# A Nanobody Meets a Yeast Thioesterase

A tryptophan sat on a helix near the end of the target chain, with a phenylalanine beside it and acidic residues close by. That was the landmark on our target, a thioesterase domain-containing protein from Wickerhamomyces. The binder was a nanobody of 113 residues. Every structure and every verdict on binding here came from prediction, and none from measurement.

The target: MYSIFKYLLYAYLLSSYKSLPLAYYVRFYWQAFKNLILPIYFPSFLDKNSSPFQTKTIHTYNSPFECDIYLHKSNSTYFEELDISRTKLMTLIFQKFFIKYKTESGTWAYVPVANVFTSFKKEIKPYQKYDVKSRILGWDSKWIFILSKFESGQGLHAVSITKYVLKDKRKTIAPVKALEFCGEESRKGVEMVDWFIETGDVEELEI

The starting nanobody: EVQLVESGGGVVQPGGSLRLSCVASRIGKKIKAMAWYRQTPGNQRDWLATINSKDRIRYADSVKGRFTVSRDNAKNTVYLQMNSLRPEDTALYYCRDLARGYWGQGTLVTVSS

A model of the two together, with the target as the first chain:
């Protein structure tokens, strides 16, 4: 009896490894390290993507510790996965900008979140695998907008739009400065983002 | 990837009409939300109208009642019917795929006597 309970407890904890203490910080800082630090020492780690509109994907699952009492992913736990997905996106798309900014100024630029809009569509069950896909939606003179989708083989689970600003301490950095390293500044979608948020038609946006 | 080709622009007298077409190529998918914009020299592109995948249509106040958007899913084509044209409507007209934000090359509309 106690031996079976002990092994069931171990299996439960192991199956929930992404929800263990500090797991979020490991997952988050691994993205930053892999995409910003490693390329400084090993140029083969430089992302070869030239388009700012490429989609970046994380693959994950719904841990039982993330579930509410109705046995589906708690709404609050979506924001952790969003944060990791958006960090992967920004550190890859703006990789050259962040590295050059650090080299020239001595400090890392960062990307605080001003707003997040999320539309929940379909529940995620315990242990269900899903992807979080993120891409730059558009920008204006100050703000960068990110589209994110939670998707699985069972379809669309959630759609999110994030409003970012580039900063160095208290100084705001215009998005065009980062986009110069991507070679494209011709596409802006800011006015349509507000329209989609207000109408709830964010599903029309393609990941 | 989506490729957008606008057509139907030209010169028309005030009070006249034009119909713009936007042919969208999208591998294995039907067109989703599409929008029309216009741009005058030295200005930003102005939104005119949107038609989504559920045939919901919105118009900018400046063109409401004069412009009509429609689509033909069999041809992957979106239309902008422009009536009662004014000299102020002279601009480069763009269609846009809102699903990924792609722009067409634009078609010029000139309204002058």
């Amino acid at each position: 009896m106690y031996s079976i309970f002990k092994y069931l407890l171990y299996a439960y904890l192991l199956s929930s490894y992404k929800s263990l203490p500090l797991a979020y910080y490991v997952r988050f800082y691994w993205q930053a390290f892999k995409n910003l630090i490693l390329p400084i020492y090993f140029p083969s780690f430089l992302d070869k993507n030239s388009s700012p509109f490429q989609t970046k994907t994380i693959h994950t699952y719904n841990s039982p510790f993330e579930c509410d009492i109705y046995l589906h992913k708690s709404n609050s736990t979506y924001f952790e996965e969003l944060d990791i997905s958006r960090t992967k996106l920004m550190t890859l798309i703006f990789q050259k900008f962040f590295i050059k900014y650090k080299t020239e100024s001595g400090t890392w630029a960062y990307v605080p979140v001003a707003n997040v809009f999320t539309s929940f569509k379909k529940e995620i069950k315990p242990y269900q695998k899903y992807d979080v896909k993120s891409r730059i939606l558009g920008w204006d003179s100050k703000w960068i907008f990110i589209l994110s989708k939670f998707e699985s083989g069972q379809g669309l689970h959630a759609v999110s739009i994030t409003k970012y600003v580039l900063k160095d301490k208290r100084k705001t950095i215009a998005p065009v400065k980062a986009l110069e390293f991507c070679g494209e500044e011709s596409r802006k979608g800011v006015e349509m983002v507000d329209w989609f948020i207000e109408t709830g038609d964010v599903e029309e946006l393609e990941i | 990837e989506v490729q957008l080709v606008e057509s139907g622009g030209g010169v028309v007298q005030p009070g006249g009409s034009l119909r713009l077409s936007c042919v969208a190529s999208r591998i294995g998918k039907k067109i989703k939300a599409m929008a029309w914009y216009r741009q005058t020299p030295g200005n930003q592109r102005d939104w005119l109208a949107t038609i989504n995948s559920k045939d919901r249509i919105r118009y900018a106040d400046s063109v409401k009642g004069r412009f009509t958007v429609s689509r033909d899913n069999a041809k992957n084509t979106v239309y902008l019917q422009m009536n009662s044209l004014r000299p102020e409507d002279t601009a480069l007209y763009y269609c846009r795929d809102l699903a990924r934000g792609y722009w067409g090359q634009g078609t010029l509309v000139t309204v002058s006597s």

Residues were numbered sequentially along each chain, without an antibody scheme. Each candidate was built on the best design so far, which I'll call the baseline, and compared with it.

## The binding loops

We began with p.Arg56Leu in CDR2. The starting nanobody could not be placed reliably on the target, so none of its residues had known partners. Once leucine was introduced, the nanobody became a weaker binder in the prediction. It still had no dependable pose, leaving no contacts to explain why.

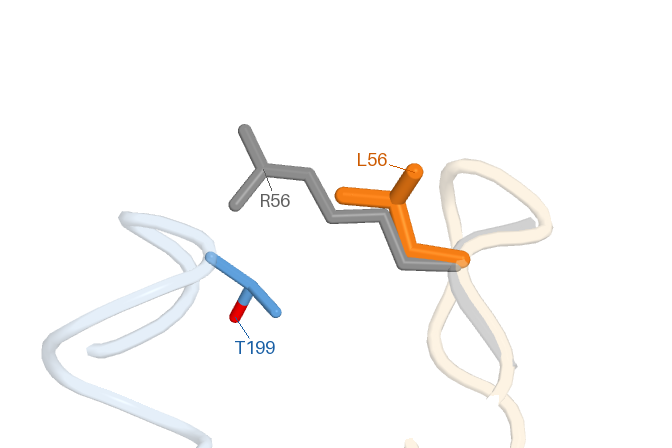
p.Arg56Leu near target Thr199, with the old binder laid onto the new pose, the old side chain gray, the new one orange and the target blue. These views use one predicted model apiece and draw its polar contacts as dashes; the description keeps to bonds found in a majority of the models.

Next came p.Ser53Lys, which put a long, positive side chain in place of a small polar one in CDR2. The computed call was weakened binding relative to the baseline. The placement stayed uncertain, and so did the cause.

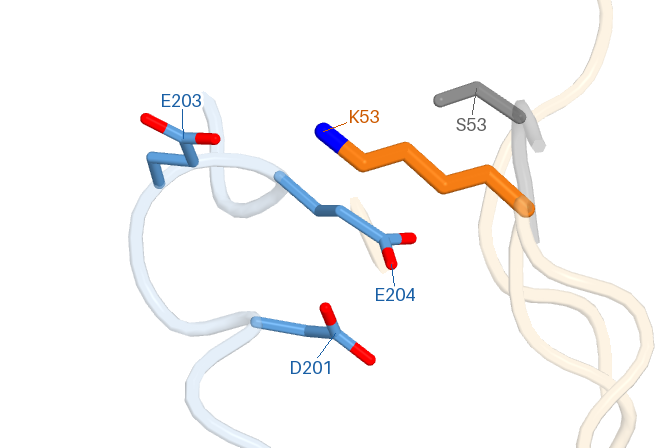
p.Ser53Lys with target Asp201, Glu203 and Glu204.

In CDR3, p.Arg100Asp reversed a charge. When it was introduced, the modelled complex was weaker. An acid might be unwelcome near the target's acidic end, but without a trustworthy pose that was only a guess.

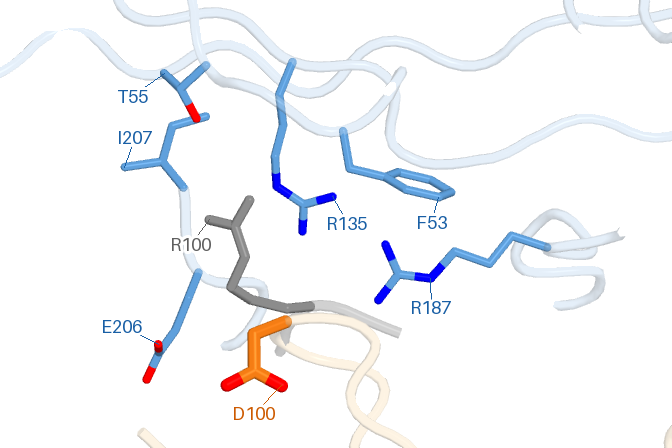
p.Arg100Asp with target Arg135, Arg187 and Glu206.

In CDR1, p.Lys29Glu also turned positive to negative. With glutamate installed, the nanobody was predicted to be an inferior binder. Again no settled structure offered a reason, and the starting sequence remained the baseline.

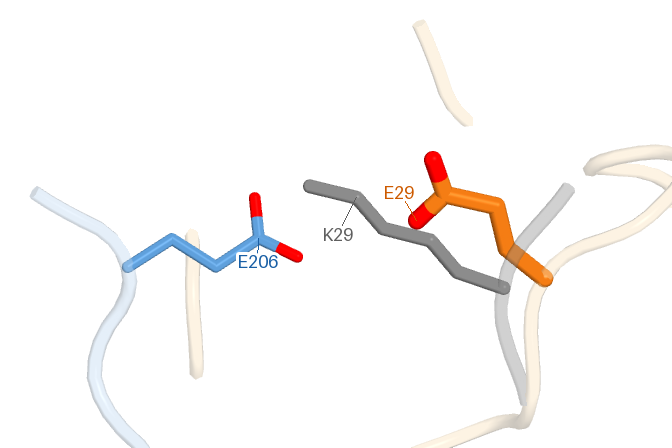
p.Lys29Glu near target Glu206, with the old binder laid onto the new pose.

The next candidate combined p.Arg58Met in CDR2 with p.Arg96Tyr and p.Gly101Tyr in CDR3. Together they yielded a binder expected to grip more firmly. It became the baseline, and it gave us a pose to read.

Binder Met58 lay against target Met192 and Trp195. Binder Tyr101 rested on target Arg135, Leu137 and Leu205 and hydrogen-bonded to the backbone of Glu206, while Tyr96 found no steady partner. Covering these largely nonpolar patches plausibly anchored the nanobody, though no single mutation could claim the gain.

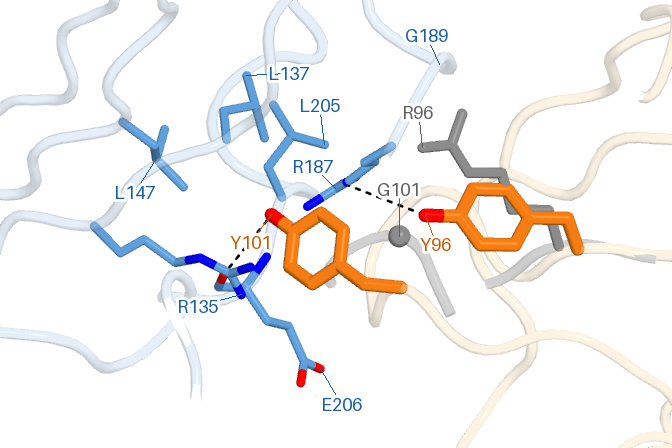
p.Gly101Tyr and p.Arg96Tyr with target Arg135, Leu137, Leu205 and Glu206.

## The tryptophan helix and the acidic tail

The mutation p.Ile51Arg changed a CDR2 residue that only grazed target Trp195. By the prediction, it likely disfavored complex formation, and strongly. The pose became unreliable. Since isoleucine had offered the target so little, its job may have been to support the nanobody's own loop, something a charged arginine could do poorly.

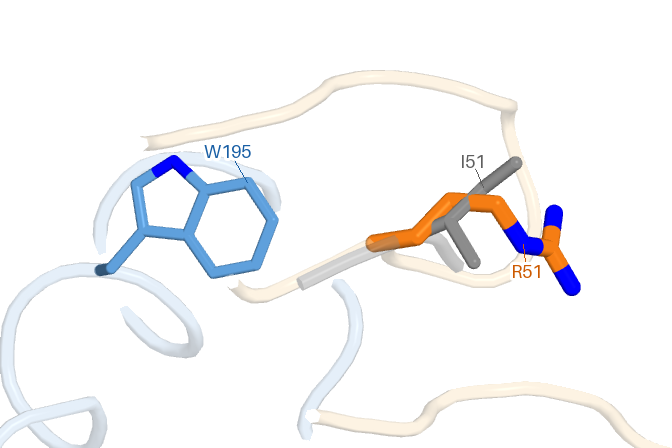
p.Ile51Arg with target Trp195.

Then p.Arg100Tyr replaced an arginine that lay against target Glu206 and formed a salt bridge with it. Once tyrosine was in, the nanobody became a far weaker binder in the model and lost its defined placement. A neutral ring cannot supply that charge pairing, which suggested that the positive charge mattered. The earlier aspartate result fitted this reading.

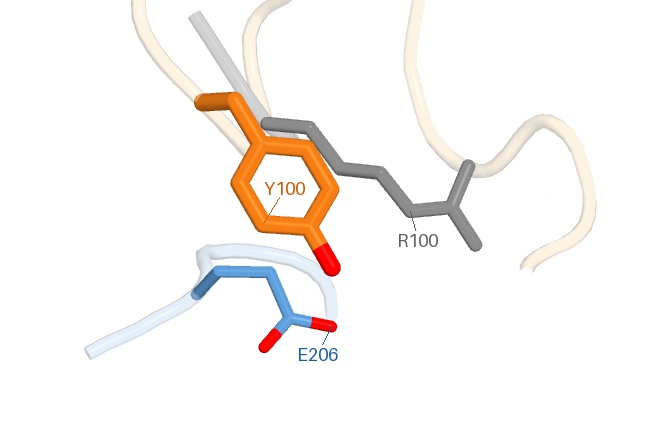
p.Arg100Tyr with target Glu206.

Another candidate carried p.Ser53Val, p.Arg56Thr and p.Tyr96Leu. In the baseline, Ser53 hydrogen-bonded to target Glu204, Arg56 leaned on target Thr199, and Tyr96 had no consistent contact. The computed verdict was greatly weakened binding. No reliable pose remained. Losing a hydrogen bond and a positive charge beside an acidic surface may have hurt, but the three effects could not be separated.

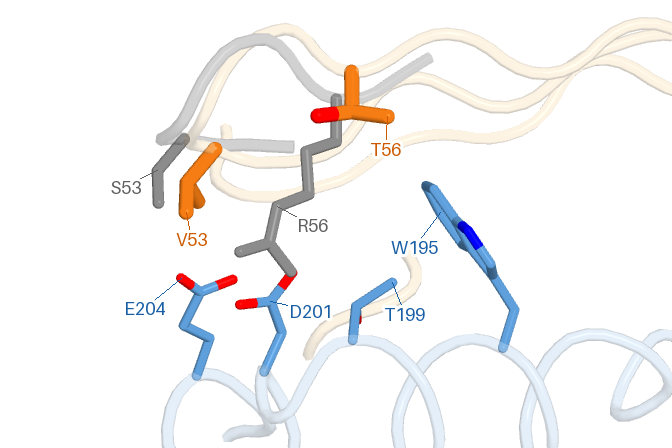
p.Arg56Thr and p.Ser53Val with target Trp195, Thr199, Asp201 and Glu204.

Next were p.Thr50Ala, p.Ser53Ala and p.Leu98Phe. Binder Thr50 had touched target Met192 and Trp195, Ser53 had its bond to Glu204, and Leu98 had met target Met192 and Phe196. When these mutations were introduced, the predicted complex was weaker, so the baseline stood.

Ala50 kept the same neighbors, and Ala53 bonded to Glu204 through its backbone. Phe98 additionally reached target Gly189 and Leu205, and binder Arg56 gained a salt bridge to target Asp201. The contacts did not explain the decline: touching more of the target was no guarantee of a better design.

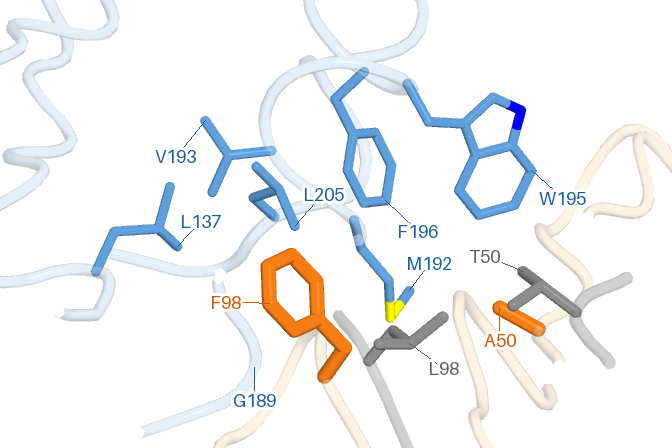
p.Leu98Phe and p.Thr50Ala with target Gly189, Met192, Trp195, Phe196 and Leu205.

## The strand patch and the CDR1 edge

The mutation p.Tyr101Ile exchanged the ring that lay across target Arg135, Leu137 and Leu205 and bonded to the Glu206 backbone. With isoleucine installed, the nanobody was modelled as a far inferior binder. It could no longer be placed with confidence. Hydrophobicity alone apparently fell short here, perhaps because isoleucine lacks tyrosine's flat face, reach and hydroxyl.

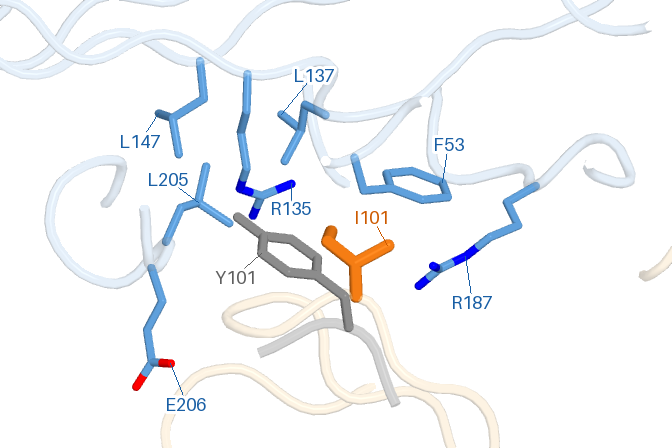
p.Tyr101Ile with target Arg135, Leu137, Leu205 and Glu206.

In CDR1, p.Ala33Ile enlarged a residue that touched target Phe196 and used its own backbone to bond to Glu204. This yielded a binder predicted to hold the target more firmly, and it became the baseline.

Ile33 kept the backbone bond and packed against target Trp195 and Glu204, while binder Tyr96 found target Lys188. In exchange, binder Lys54 lost its salt bridge to Asp201, Met58 left Met192, and Leu98 left Phe196. The larger nonpolar side chain probably filled the space beside the helix well enough to offset those losses.

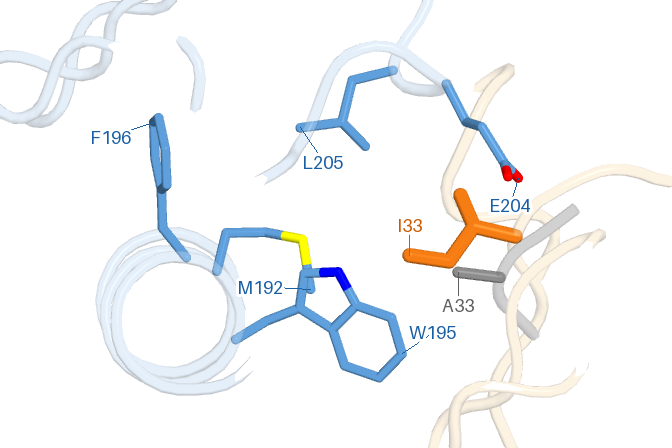
p.Ala33Ile with target Trp195, Phe196 and Glu204.

Next door, p.Lys32His replaced a lysine that lay along target Glu204 and formed a salt bridge with Glu206. In the model this likely favored complex formation, and histidine was carried forward.

His32 only brushed Glu204. Binder Met58 and Leu98 regained target Met192 and Phe196, respectively, while Ile33 lost its contacts with Trp195 and Glu204. The interface seemed to have resettled, but these trades gave no clear reason for the gain.

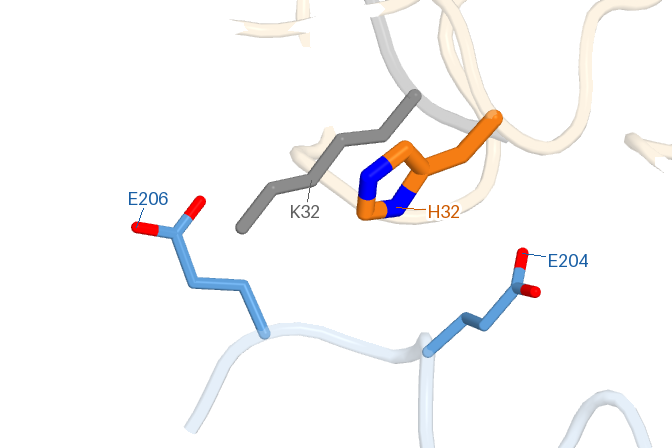
p.Lys32His with target Glu204 and Glu206.

## Across the three CDRs

Within CDR3, p.Tyr96Lys, p.Leu98Ile and p.Tyr101Leu came together. Tyr96 had rested on target Lys188 and Leu98 on Phe196. Tyr101 had contacted target Arg135, Leu137, Arg187 and Glu206, still bonding to that glutamate's backbone. Once these mutations were made, the nanobody became a much weaker binder in the prediction, and the baseline stayed.

No credible pose survived. Lysine beside target Lys188 might have been repelled, and losing Tyr101 echoed the isoleucine result, but the blame could not be apportioned.

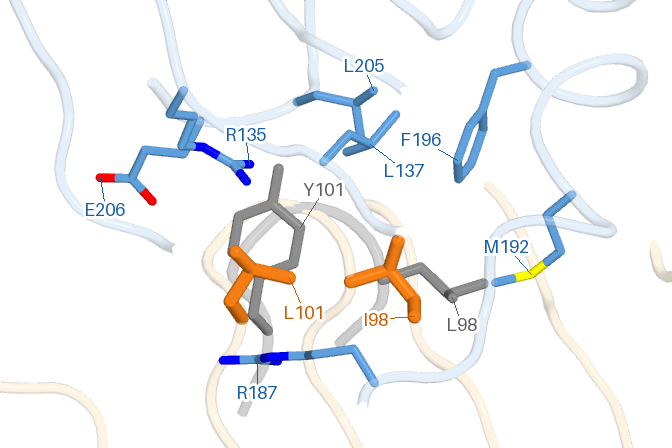
p.Tyr101Leu and p.Leu98Ile with target Arg135, Leu137, Arg187, Phe196 and Glu206.

Another candidate joined p.His32Lys, p.Ser53Lys and p.Ala99Ser. Binder His32 had skimmed target Glu204, Ser53 had hydrogen-bonded to it, and Ala99 had paired backbone to backbone with target Glu206. The computed call was improved binding, and all three mutations entered the baseline.

The restored Lys32 formed salt bridges with Glu204 and Glu206, and Lys53 lay against Glu204 and paired with its charge. Ser99 kept the main-chain bond and added a hydrogen bond to the Glu204 backbone. Binder Ile33 touched Glu204 again, while Leu98 let go of Phe196.

Better matching of the acidic tail was a plausible explanation for the set. Yet Lys53 alone had fared worse in the starting design, and Lys32 had earlier lost to histidine, so their value may have depended on their neighbors, or Ser99 may have compensated for them.

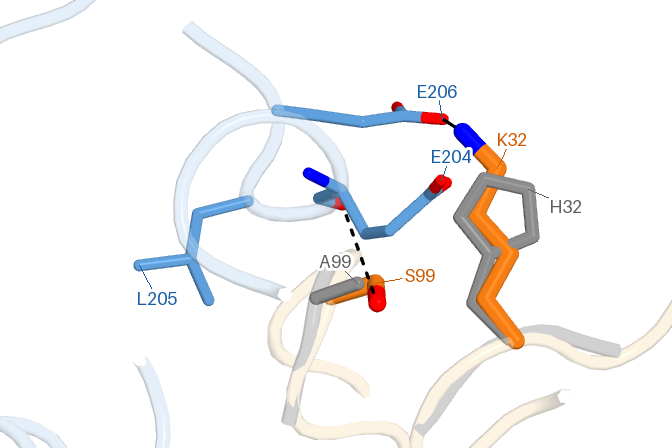
p.Ala99Ser and p.His32Lys with target Glu204, Leu205 and Glu206.

Then came p.Ile33Leu, p.Met58Ile and p.Tyr101His. In this baseline, Ile33 touched target Phe196, Asp201 and Glu204, and Met58 touched Trp195. Tyr101 lay on target Arg135, Leu137 and Arg187, hydrogen-bonding to Arg135 and the Glu206 backbone. When the mutations were introduced, the modelled complex was far weaker, and they were dropped.

Leu33 kept those neighbors and added target Leu205, Ile58 stayed on Trp195, and binder Arg56 gained a salt bridge with target Glu198. His101, however, retained only packing against Arg135. The smaller ring was the natural suspect, although it was never tested alone.

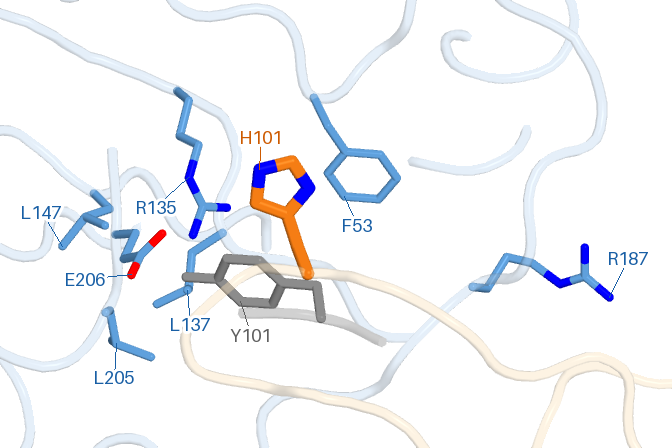
p.Tyr101His with target Arg135, Leu137, Arg187 and Glu206.

## The whole interface

The best design carried p.Ala33Ile, p.Ser53Lys, p.Arg58Met, p.Arg96Tyr, p.Ala99Ser and p.Gly101Tyr, with the original lysine back at position 32. It was predicted to bind far better than the start, through a confidently modelled interface.

Its sequence: EVQLVESGGGVVQPGGSLRLSCVASRIGKKIKIMAWYRQTPGNQRDWLATINKKDRIMYADSVKGRFTVSRDNAKNTVYLQMNSLRPEDTALYYCYDLSRYYWGQGTLVTVSS

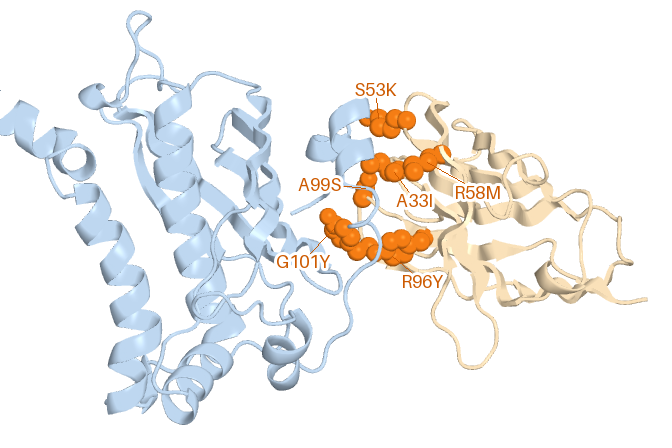
The final complex, with the target pale blue, the binder pale orange and side chains that differ from the start as orange spheres.

So what did this target want? The predictions favored tyrosine at binder position 101, with a ring to cover target Arg135 and Leu137 and a hydroxyl for hydrogen bonding. Around target Met192, Trp195 and Phe196, they favored close, mostly nonpolar packing from binder Ile33, Trp47, Thr50 and Met58. Binder Tyr37, Tyr96 and Trp103 supplied aromatic contacts to target Lys188.

Along the acidic tail, they favored positive charge and hydrogen bonds: binder Arg100 against target Glu206, and Lys32, Lys53 and Ser99 as a group around Glu204 and Glu206. Nearby, binder Asn52 bonded to target Asp201.

They argued against trading the binder's Tyr101 for an aliphatic or smaller side chain, removing the positive charge at 100, or putting arginine at 51. They also gave no support for choosing a design merely because it touched more of the target.